The target is an acyl carrier protein from Phyllobacteriaceae, or possibly one domain of it. Its binding site spans helices and loops, and the binder is a nanobody (VHH).

Target sequence: MDPDTARQQIRDKITALAESLGNKADGLGDDDFIPQLDILDSAATMELIMWLEQTYGISIPDDDLTIENFGTINLIAGYVTKNG

Starting nanobody: QVQLQESGGGLVQAGGSLRLSCAASGSDVRNYEWTWYRQAPGKQREWVATMGPGGDTEYASSVEGRFTLSRDNAKNTVYLQMNSLKPEDTAVYYCNLQGLLDQYWGQGTQVTVSS

Structure prediction before any mutation:
Amino acid sequence: MDPDTARQQIRDKITALAESLGNKADGLGDDDFIPQLDILDSAATMELIMWLEQTYGISIPDDDLTIENFGTINLIAGYVTKNG
Amino acid sequence: QVQLQESGGGLVQAGGSLRLSCAASGSDVRNYEWTWYRQAPGKQREWVATMGPGGDTEYASSVEGRFTLSRDNAKNTVYLQMNSLKPEDTAVYYCNLQGLLDQYWGQGTQVTVSS
Repeated sequence: MDPDTARQQIRDKITALAESLGNKADGLGDDDFIPQLDILDSAATMELIMWLEQTYGISIPDDDLTIENFGTINLIAGYVTKNG
Repeated sequence: QVQLQESGGGLVQAGGSLRLSCAASGSDVRNYEWTWYRQAPGKQREWVATMGPGGDTEYASSVEGRFTLSRDNAKNTVYLQMNSLKPEDTAVYYCNLQGLLDQYWGQGTQVTVSS
């Protein structure tokens, strides 16, 4: 998977999840720390994780659910392209 | 579950120093973003300083140059060194850890700076 394509897919999904909560993700940068932006709650974050597993055909262990792996769009894209 | 304990607050004269500690237990906290906030009576909570998981630090302009974050990973503790304290620094200081799916707040520690 091309990393630029993964970043765009992930940005689109995060934007959709944030909008469903009544939040805006305008100007979300690839290195912005998503949890600190408070645009997703924990349920939406888990929905993102499950979507990543389905979309990229990967299984994400609980021990990998960290901000070092999933805290930014760039980190998420790196994770799913390296482990997919 | 992570639990946080702040300490190091107290009464100090203007120009003095205090060191606040935020000790975490119950989880590996190296993968959290650490933030100090403060709240004076009748005011909104104010961001003070943040340490990212990689150790990068950022400070509010009102405290930059006077306050310094550091971390002891073996003790799961973040420190806020507060120098050149002013009466306007008087507040309850709160430690916050922000993870991917969770967030933890300390109970707060009072800092009072007398003129």

The site comprises the target's helical residues Pro35, Gln36, Ser42, Thr45, Met46, Ile67, Glu68 and Phe70, and its loop residues Phe33, Asp38, Leu65 and Thr66. Numbering is sequential along each chain and follows no antibody scheme. All structures and binding effects here are inferred by computation, not observed. Each candidate mutates the running best, which at first is the starting nanobody.

## Candidate 1: L101E

Leu101, in the binder's CDR3 loop, rests against the target's Thr45 and Met46. What happens when L101E puts a charge there?

Prediction: Computed affinity decreases, and the complex cannot be modelled with confidence. Glutamate probably pays a price for shedding water beside a largely nonpolar patch.

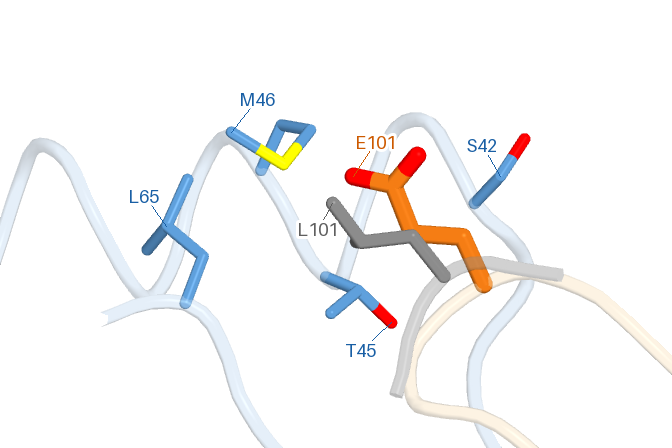
L101E is shown with the old side chain in gray, the new one in orange, and the target's Ser42, Thr45, Met46 and Leu65 in blue. Each close-up shows one of several predicted models, with close polar atoms joined by dashes; the text follows the consensus of the predictions, so the two can differ.

## Candidate 2: L101F

What if L101F replaces that same leucine, against the target's Thr45 and Met46, with an aromatic ring?

Prediction: Modelled affinity is about the same, so the running best stays. Phenylalanine keeps both contacts and adds a backbone hydrogen bond to the target's Ser42. The patch seems to accept either hydrophobic side chain.

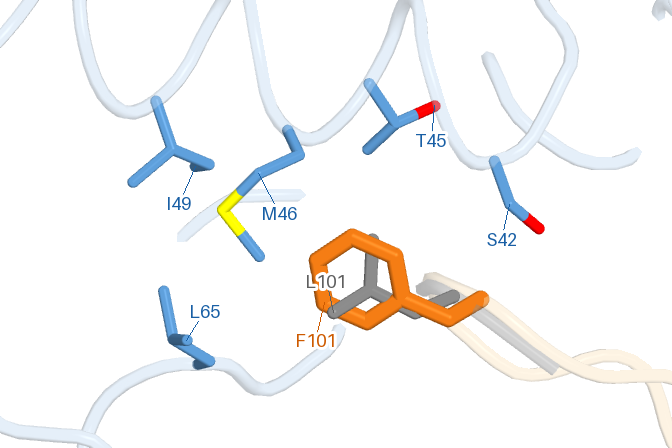
L101F appears beside the target's Ser42, Thr45, Met46, Ile49 and Leu65.

## Candidate 3: G99A

Gly99 in CDR3 only grazes the target's Pro35 and Ile67. What does adding a methyl group through G99A do?

Prediction: The candidate is a poorer predicted binder, with no reliable placement on the target. Space may be tight, or the loop may need a backbone shape that glycine adopts most easily.

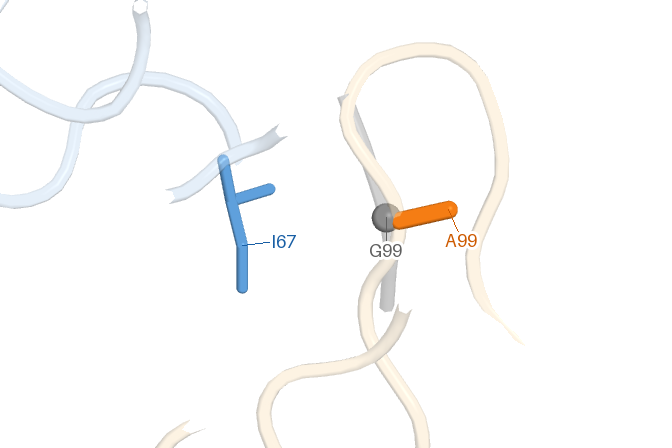
G99A is shown with the target's Ile67.

## Candidate 4: L100Y

Leu100 in CDR3 nestles among the target's Thr45, Leu65, Thr66 and Phe70. How does L100Y fare?

Prediction: Expected affinity decreases, and the binding geometry becomes uncertain. Tyrosine's rigid ring may fit poorly in a hollow that suits branched leucine.

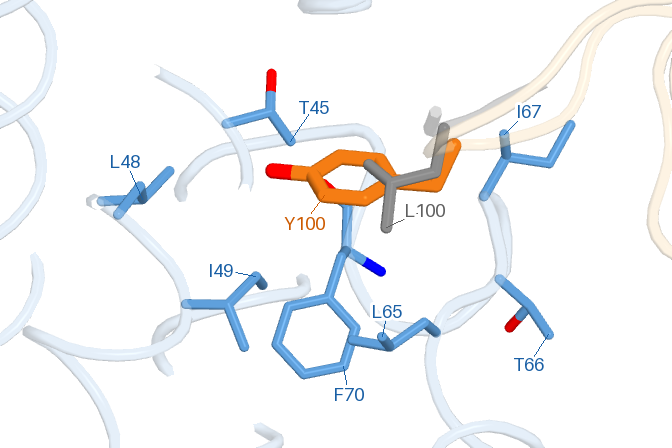
L100Y sits among target residues including Thr45, Leu65, Thr66 and Phe70.

## Candidate 5: G99Y

What follows when G99Y puts a ring in place of the glycine that skims the target's Pro35 and Ile67?

Prediction: This is a poorer predicted binder, and no dependable complex emerges. Since alanine also loses ground, the trouble may lie in having any side chain here.

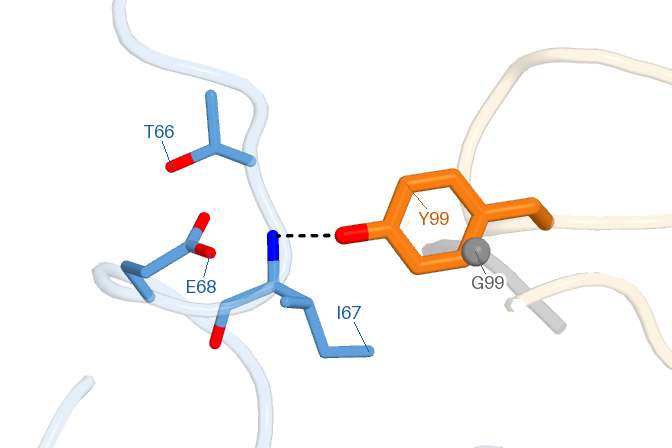
G99Y is drawn with the target's Thr66, Ile67 and Glu68.

## Candidate 6: G99L and L100N

The binder's Gly99 lies near the target's Pro35 and Ile67, while its Leu100 meets the target's Thr45, Leu65, Thr66 and Phe70. What comes of pairing G99L with L100N?

Prediction: Modelled affinity decreases, with no trustworthy bound arrangement. Losing glycine's flexibility or leucine's nonpolar surface could each be responsible, and this pair cannot separate the two.

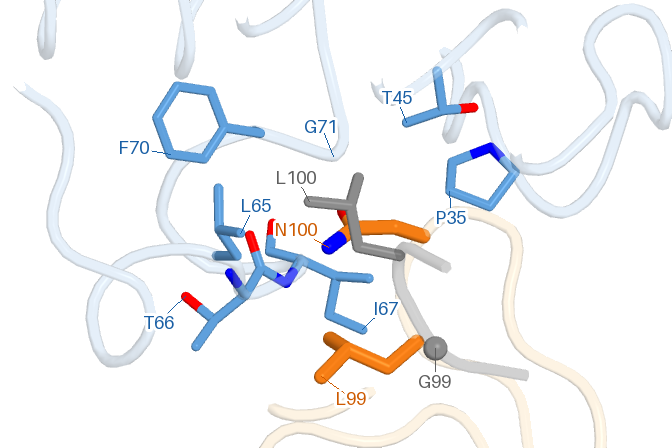
G99L and L100N are overlaid on the earlier design's pose, near target residues including Pro35, Thr45, Ile67 and Phe70.

## Candidate 7: R30P and L100Q

Arg30 in CDR1 brushes the target's Glu68, and the binder's Leu100 occupies the hollow by the target's Leu65 and Phe70. How do R30P and L100Q perform together?

Prediction: They make a poorer predicted binder whose position is unresolved. Glutamine may be too polar for the hollow, or proline may distort CDR1, but neither mutation can be singled out.

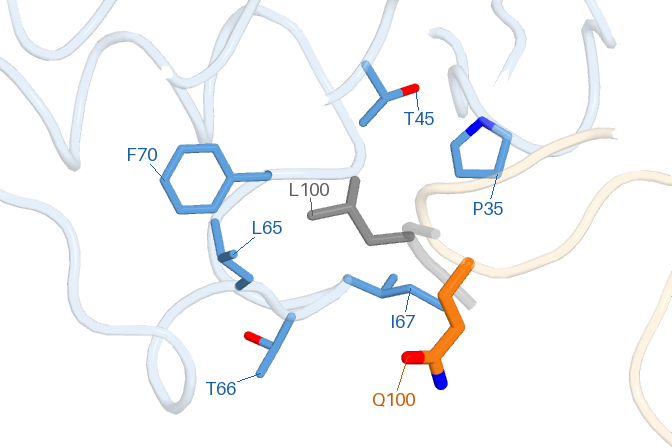
L100Q appears with target residues including Thr45, Leu65, Thr66 and Phe70.

## Candidate 8: L100F

L100F exchanges the leucine touching the target's Thr45, Leu65, Thr66 and Phe70 for another hydrophobic residue. What is the effect?

Prediction: Computed affinity decreases, and the new contacts cannot be reliably assigned. Phenylalanine lacks tyrosine's hydroxyl yet also falls short, suggesting that size and shape matter alongside hydrophobicity.

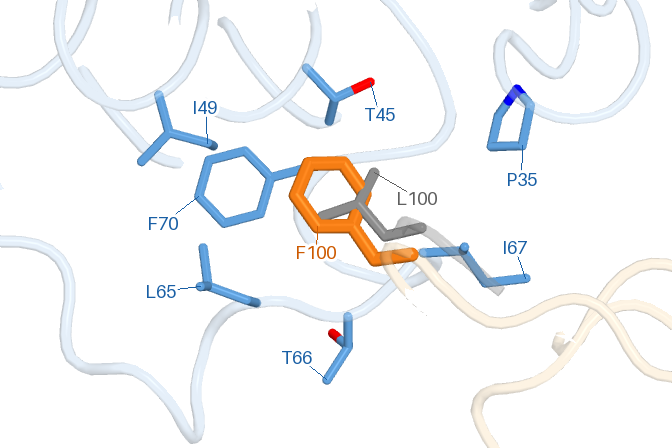
L100F is shown near target residues including Thr45, Ile49, Leu65 and Phe70.

## Candidate 9: Y32F

Tyr32 in CDR1 makes glancing contact with the target's Ile67. What does removing its hydroxyl through Y32F do?

Prediction: Expected affinity is essentially unchanged, and the mutation is not kept. The hydroxyl may matter little, although the modelled complex is too uncertain to supply an explanation.

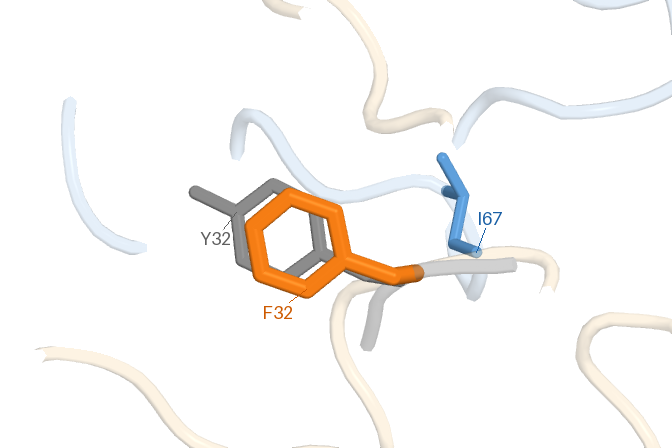
Y32F is drawn next to the target's Ile67.

## Candidate 10: E33L and L101F

Glu33 in CDR1 scarcely reaches the target's Phe33, Gln36 and Ile67, while the binder's Leu101 lies on the target's Thr45 and Met46. What happens with E33L and L101F combined?

Prediction: The candidate is a better predicted binder, and both mutations enter the running best. The new Leu33 packs against all three of its target neighbours, and the new Phe101 contacts the target's Ser42, Thr45, Met46 and Leu65. Elsewhere, the binder's Thr35 gains a hydrogen bond to the target's Gln36, and the binder's Pro53 meets the target's Glu68.

Because L101F alone is neutral, E33L probably drives the gain, by itself or in concert with the ring. Leucine plausibly suits the target's nonpolar Phe33 and Ile67 better than a carboxylate does.

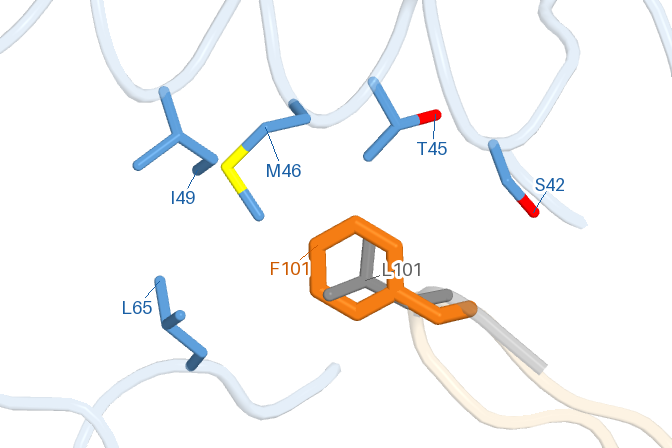
L101F is shown with the target's Ser42, Thr45, Met46, Ile49 and Leu65.

## Candidate 11: N31H

Asn31 in CDR1 leans on the target's Thr66. How does N31H compare?

Prediction: Modelled affinity increases, and N31H is carried forward. Histidine still touches the target's Thr66 and now both packs against and hydrogen-bonds to the target's Glu68. The binder's Leu100 also picks up the target's Ile67. A ring that can donate a hydrogen bond seems well matched to this acidic spot.

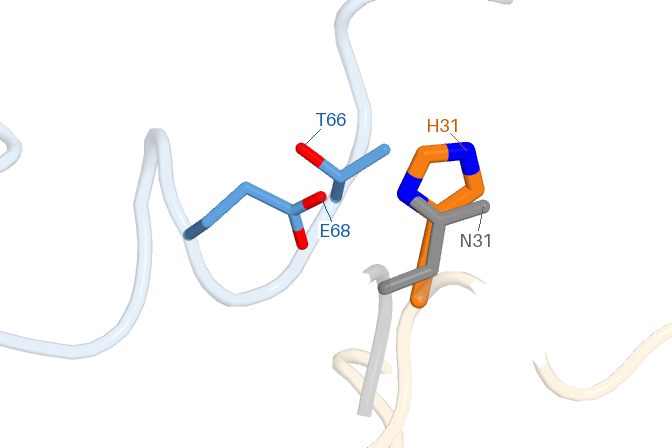
N31H appears beside the target's Thr66 and Glu68.

## Candidate 12: T50Y

Thr50 in CDR2 has only faint contact with the target's Gln36. What does the larger side chain of T50Y bring?

Prediction: Computed affinity decreases sharply. Tyrosine reaches the target's Phe33, the binder's Pro53 gains the target's Phe33 and Ile67, and the binder's Phe101 makes a backbone hydrogen bond to the target's Ser42. Meanwhile, the binder's Leu100 loses the target's Ile67. These contacts do not explain so large a drop, though the ring may crowd the interface.

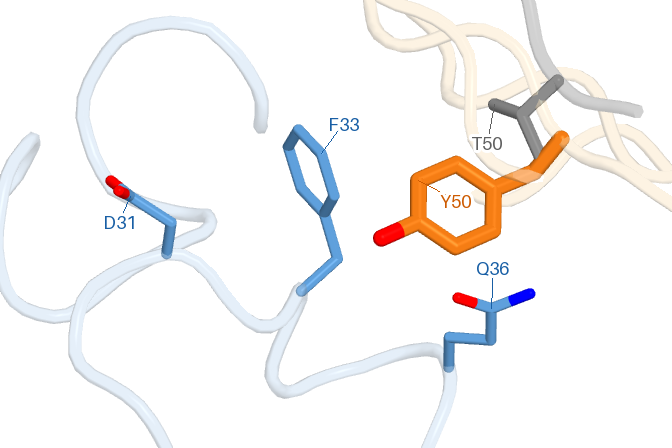
T50Y is drawn with the target's Asp31, Phe33 and Gln36.

## Candidate 13: H31F

The binder's His31 touches the target's Thr66 and Glu68, hydrogen-bonding to the latter. What if H31F swaps one ring for another?

Prediction: The result is a far poorer predicted binder. Phenylalanine retains the target's Thr66 but loses both interactions with Glu68. The binder's Pro53 gains the target's Ile67, and the binder's Phe101 gains a backbone hydrogen bond to the target's Ser42, without making up the difference. Histidine's advantage therefore probably rests on its polar nitrogens.

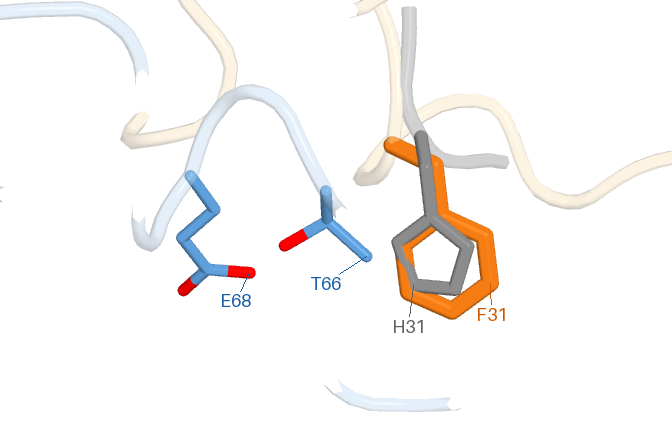
H31F is shown alongside the target's Thr66 and Glu68.

## Candidate 14: G99W

The binder's Gly99 still sits at the fringe of the target's Pro35 and Ile67. How does G99W fare in the present running best?

Prediction: Expected affinity decreases greatly, and no convincing binding mode is found. As with alanine and tyrosine, a clash or a disturbed loop is a likely cause.

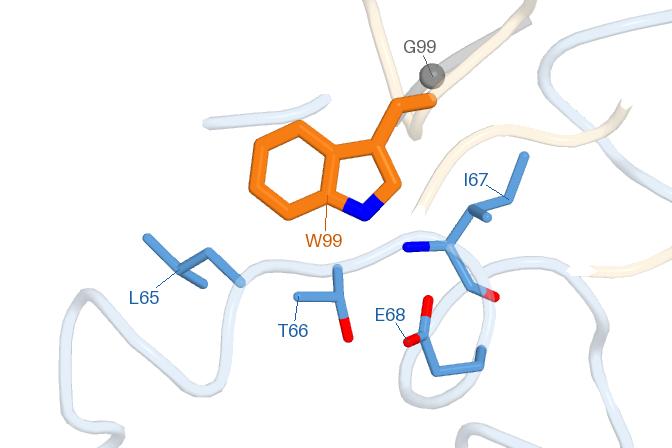
G99W is overlaid on the earlier design's pose, with the target's Leu65, Thr66, Ile67 and Glu68.

## Candidate 15: P53D and L100F

Pro53 in CDR2 rests on the target's Glu68, and the binder's Leu100 contacts the target's Thr45, Leu65, Thr66, Ile67 and Phe70. What do P53D and L100F do together?

Prediction: The pair gives a much poorer predicted binder that cannot be placed reliably. L100F is already unfavorable alone in the starting nanobody, and aspartate may add repulsion from the target's Glu68, though its share is unknown.

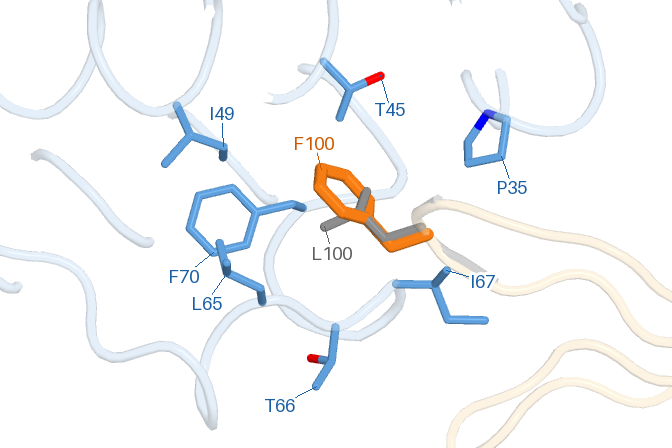
L100F appears among target residues including Thr45, Leu65, Thr66, Ile67 and Phe70.

## Candidate 16: Q98V

Gln98 in CDR3 lies against the target's Pro35 and Gln36. What is the effect of the shorter, branched side chain of Q98V?

Prediction: Computed affinity increases, making this the running best. Valine keeps both contacts, and the binder's Gln103 gains a hydrogen bond to the target's Asp38. A compact nonpolar residue may sit more comfortably on the proline ring and let the loop settle.

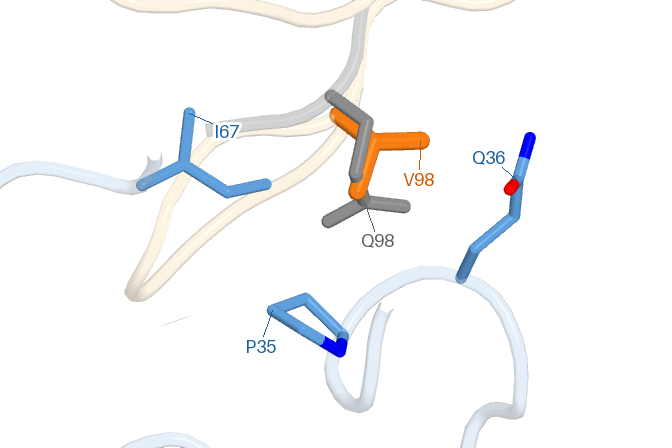
Q98V is drawn with the target's Pro35, Gln36 and Ile67.

## Candidate 17: V98L

The binder's Val98 touches the target's Pro35 and Gln36. What happens when V98L adds a carbon?

Prediction: Modelled affinity decreases steeply, so valine stays. Leucine touches the same residues, but the binder's His31 stops packing against the target's Glu68. The binder's Thr35 and Gln103 also lose their hydrogen bonds to the target's Gln36 and Asp38, respectively. The longer side chain may push the surrounding interface out of alignment.

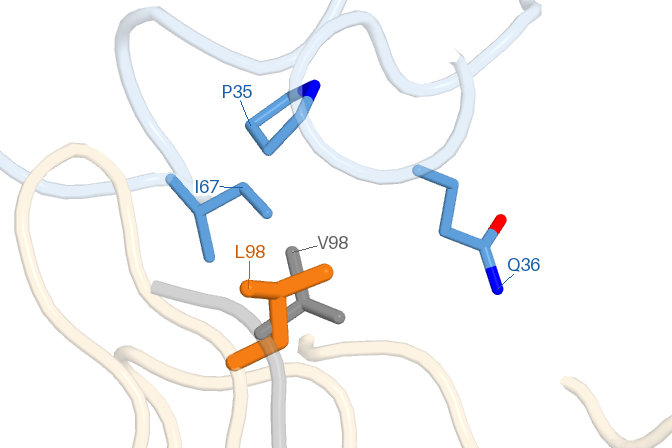
V98L is shown near the target's Pro35, Gln36 and Ile67.

## Which design is best overall?

Candidate 16, carrying N31H, E33L, Q98V and L101F, is a far better predicted binder than the starting nanobody. Its interface is modelled with moderate confidence.

Final sequence: QVQLQESGGGLVQAGGSLRLSCAASGSDVRHYLWTWYRQAPGKQREWVATMGPGGDTEYASSVEGRFTLSRDNAKNTVYLQMNSLKPEDTAVYYCNLVGLFDQYWGQGTQVTVSS

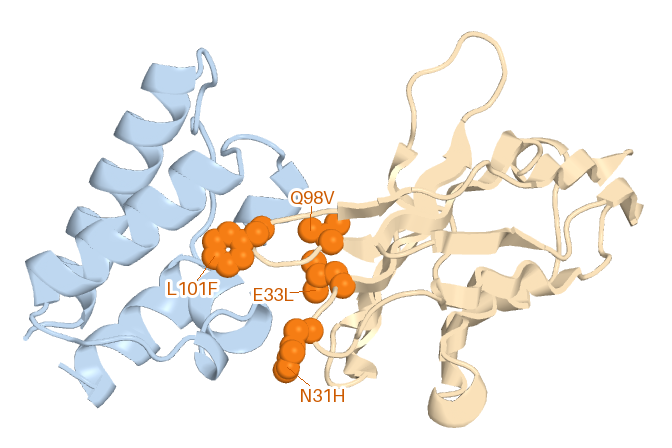
The final complex shows the target in pale blue and the binder in pale orange, with side chains that differ from the start as orange spheres.

## What does this target want from a binder?

The predictions favor closely fitted hydrophobic side chains supported by hydrogen bonds. In CDR3, that means compact valine at 98 against the target's Pro35 and Gln36, glycine at 99, and leucine at 100 among the target's Thr45, Leu65, Thr66 and Phe70. Binder position 101 takes phenylalanine over the target's Thr45 and Met46, with leucine about as good in the starting nanobody.

In CDR1, they favor histidine at 31 to hydrogen-bond with the target's Glu68, and leucine at 33, tested only alongside L101F, to cover the target's Phe33 and Ile67. The binder's Pro53 rests on the target's Glu68. Hydrogen bonds from the binder's Thr35 and Thr50 to the target's Gln36, and from the binder's Gln103 to the target's Asp38, complete the modelled interface.

On the binder, the predictions argue against replacing Gly99, aromatic rings at 100, glutamate at 101, tyrosine at 50, phenylalanine at 31 and leucine at 98. Polar amides at 100, proline at 30 and aspartate at 53 are also suspect, though each appears only in a double mutation.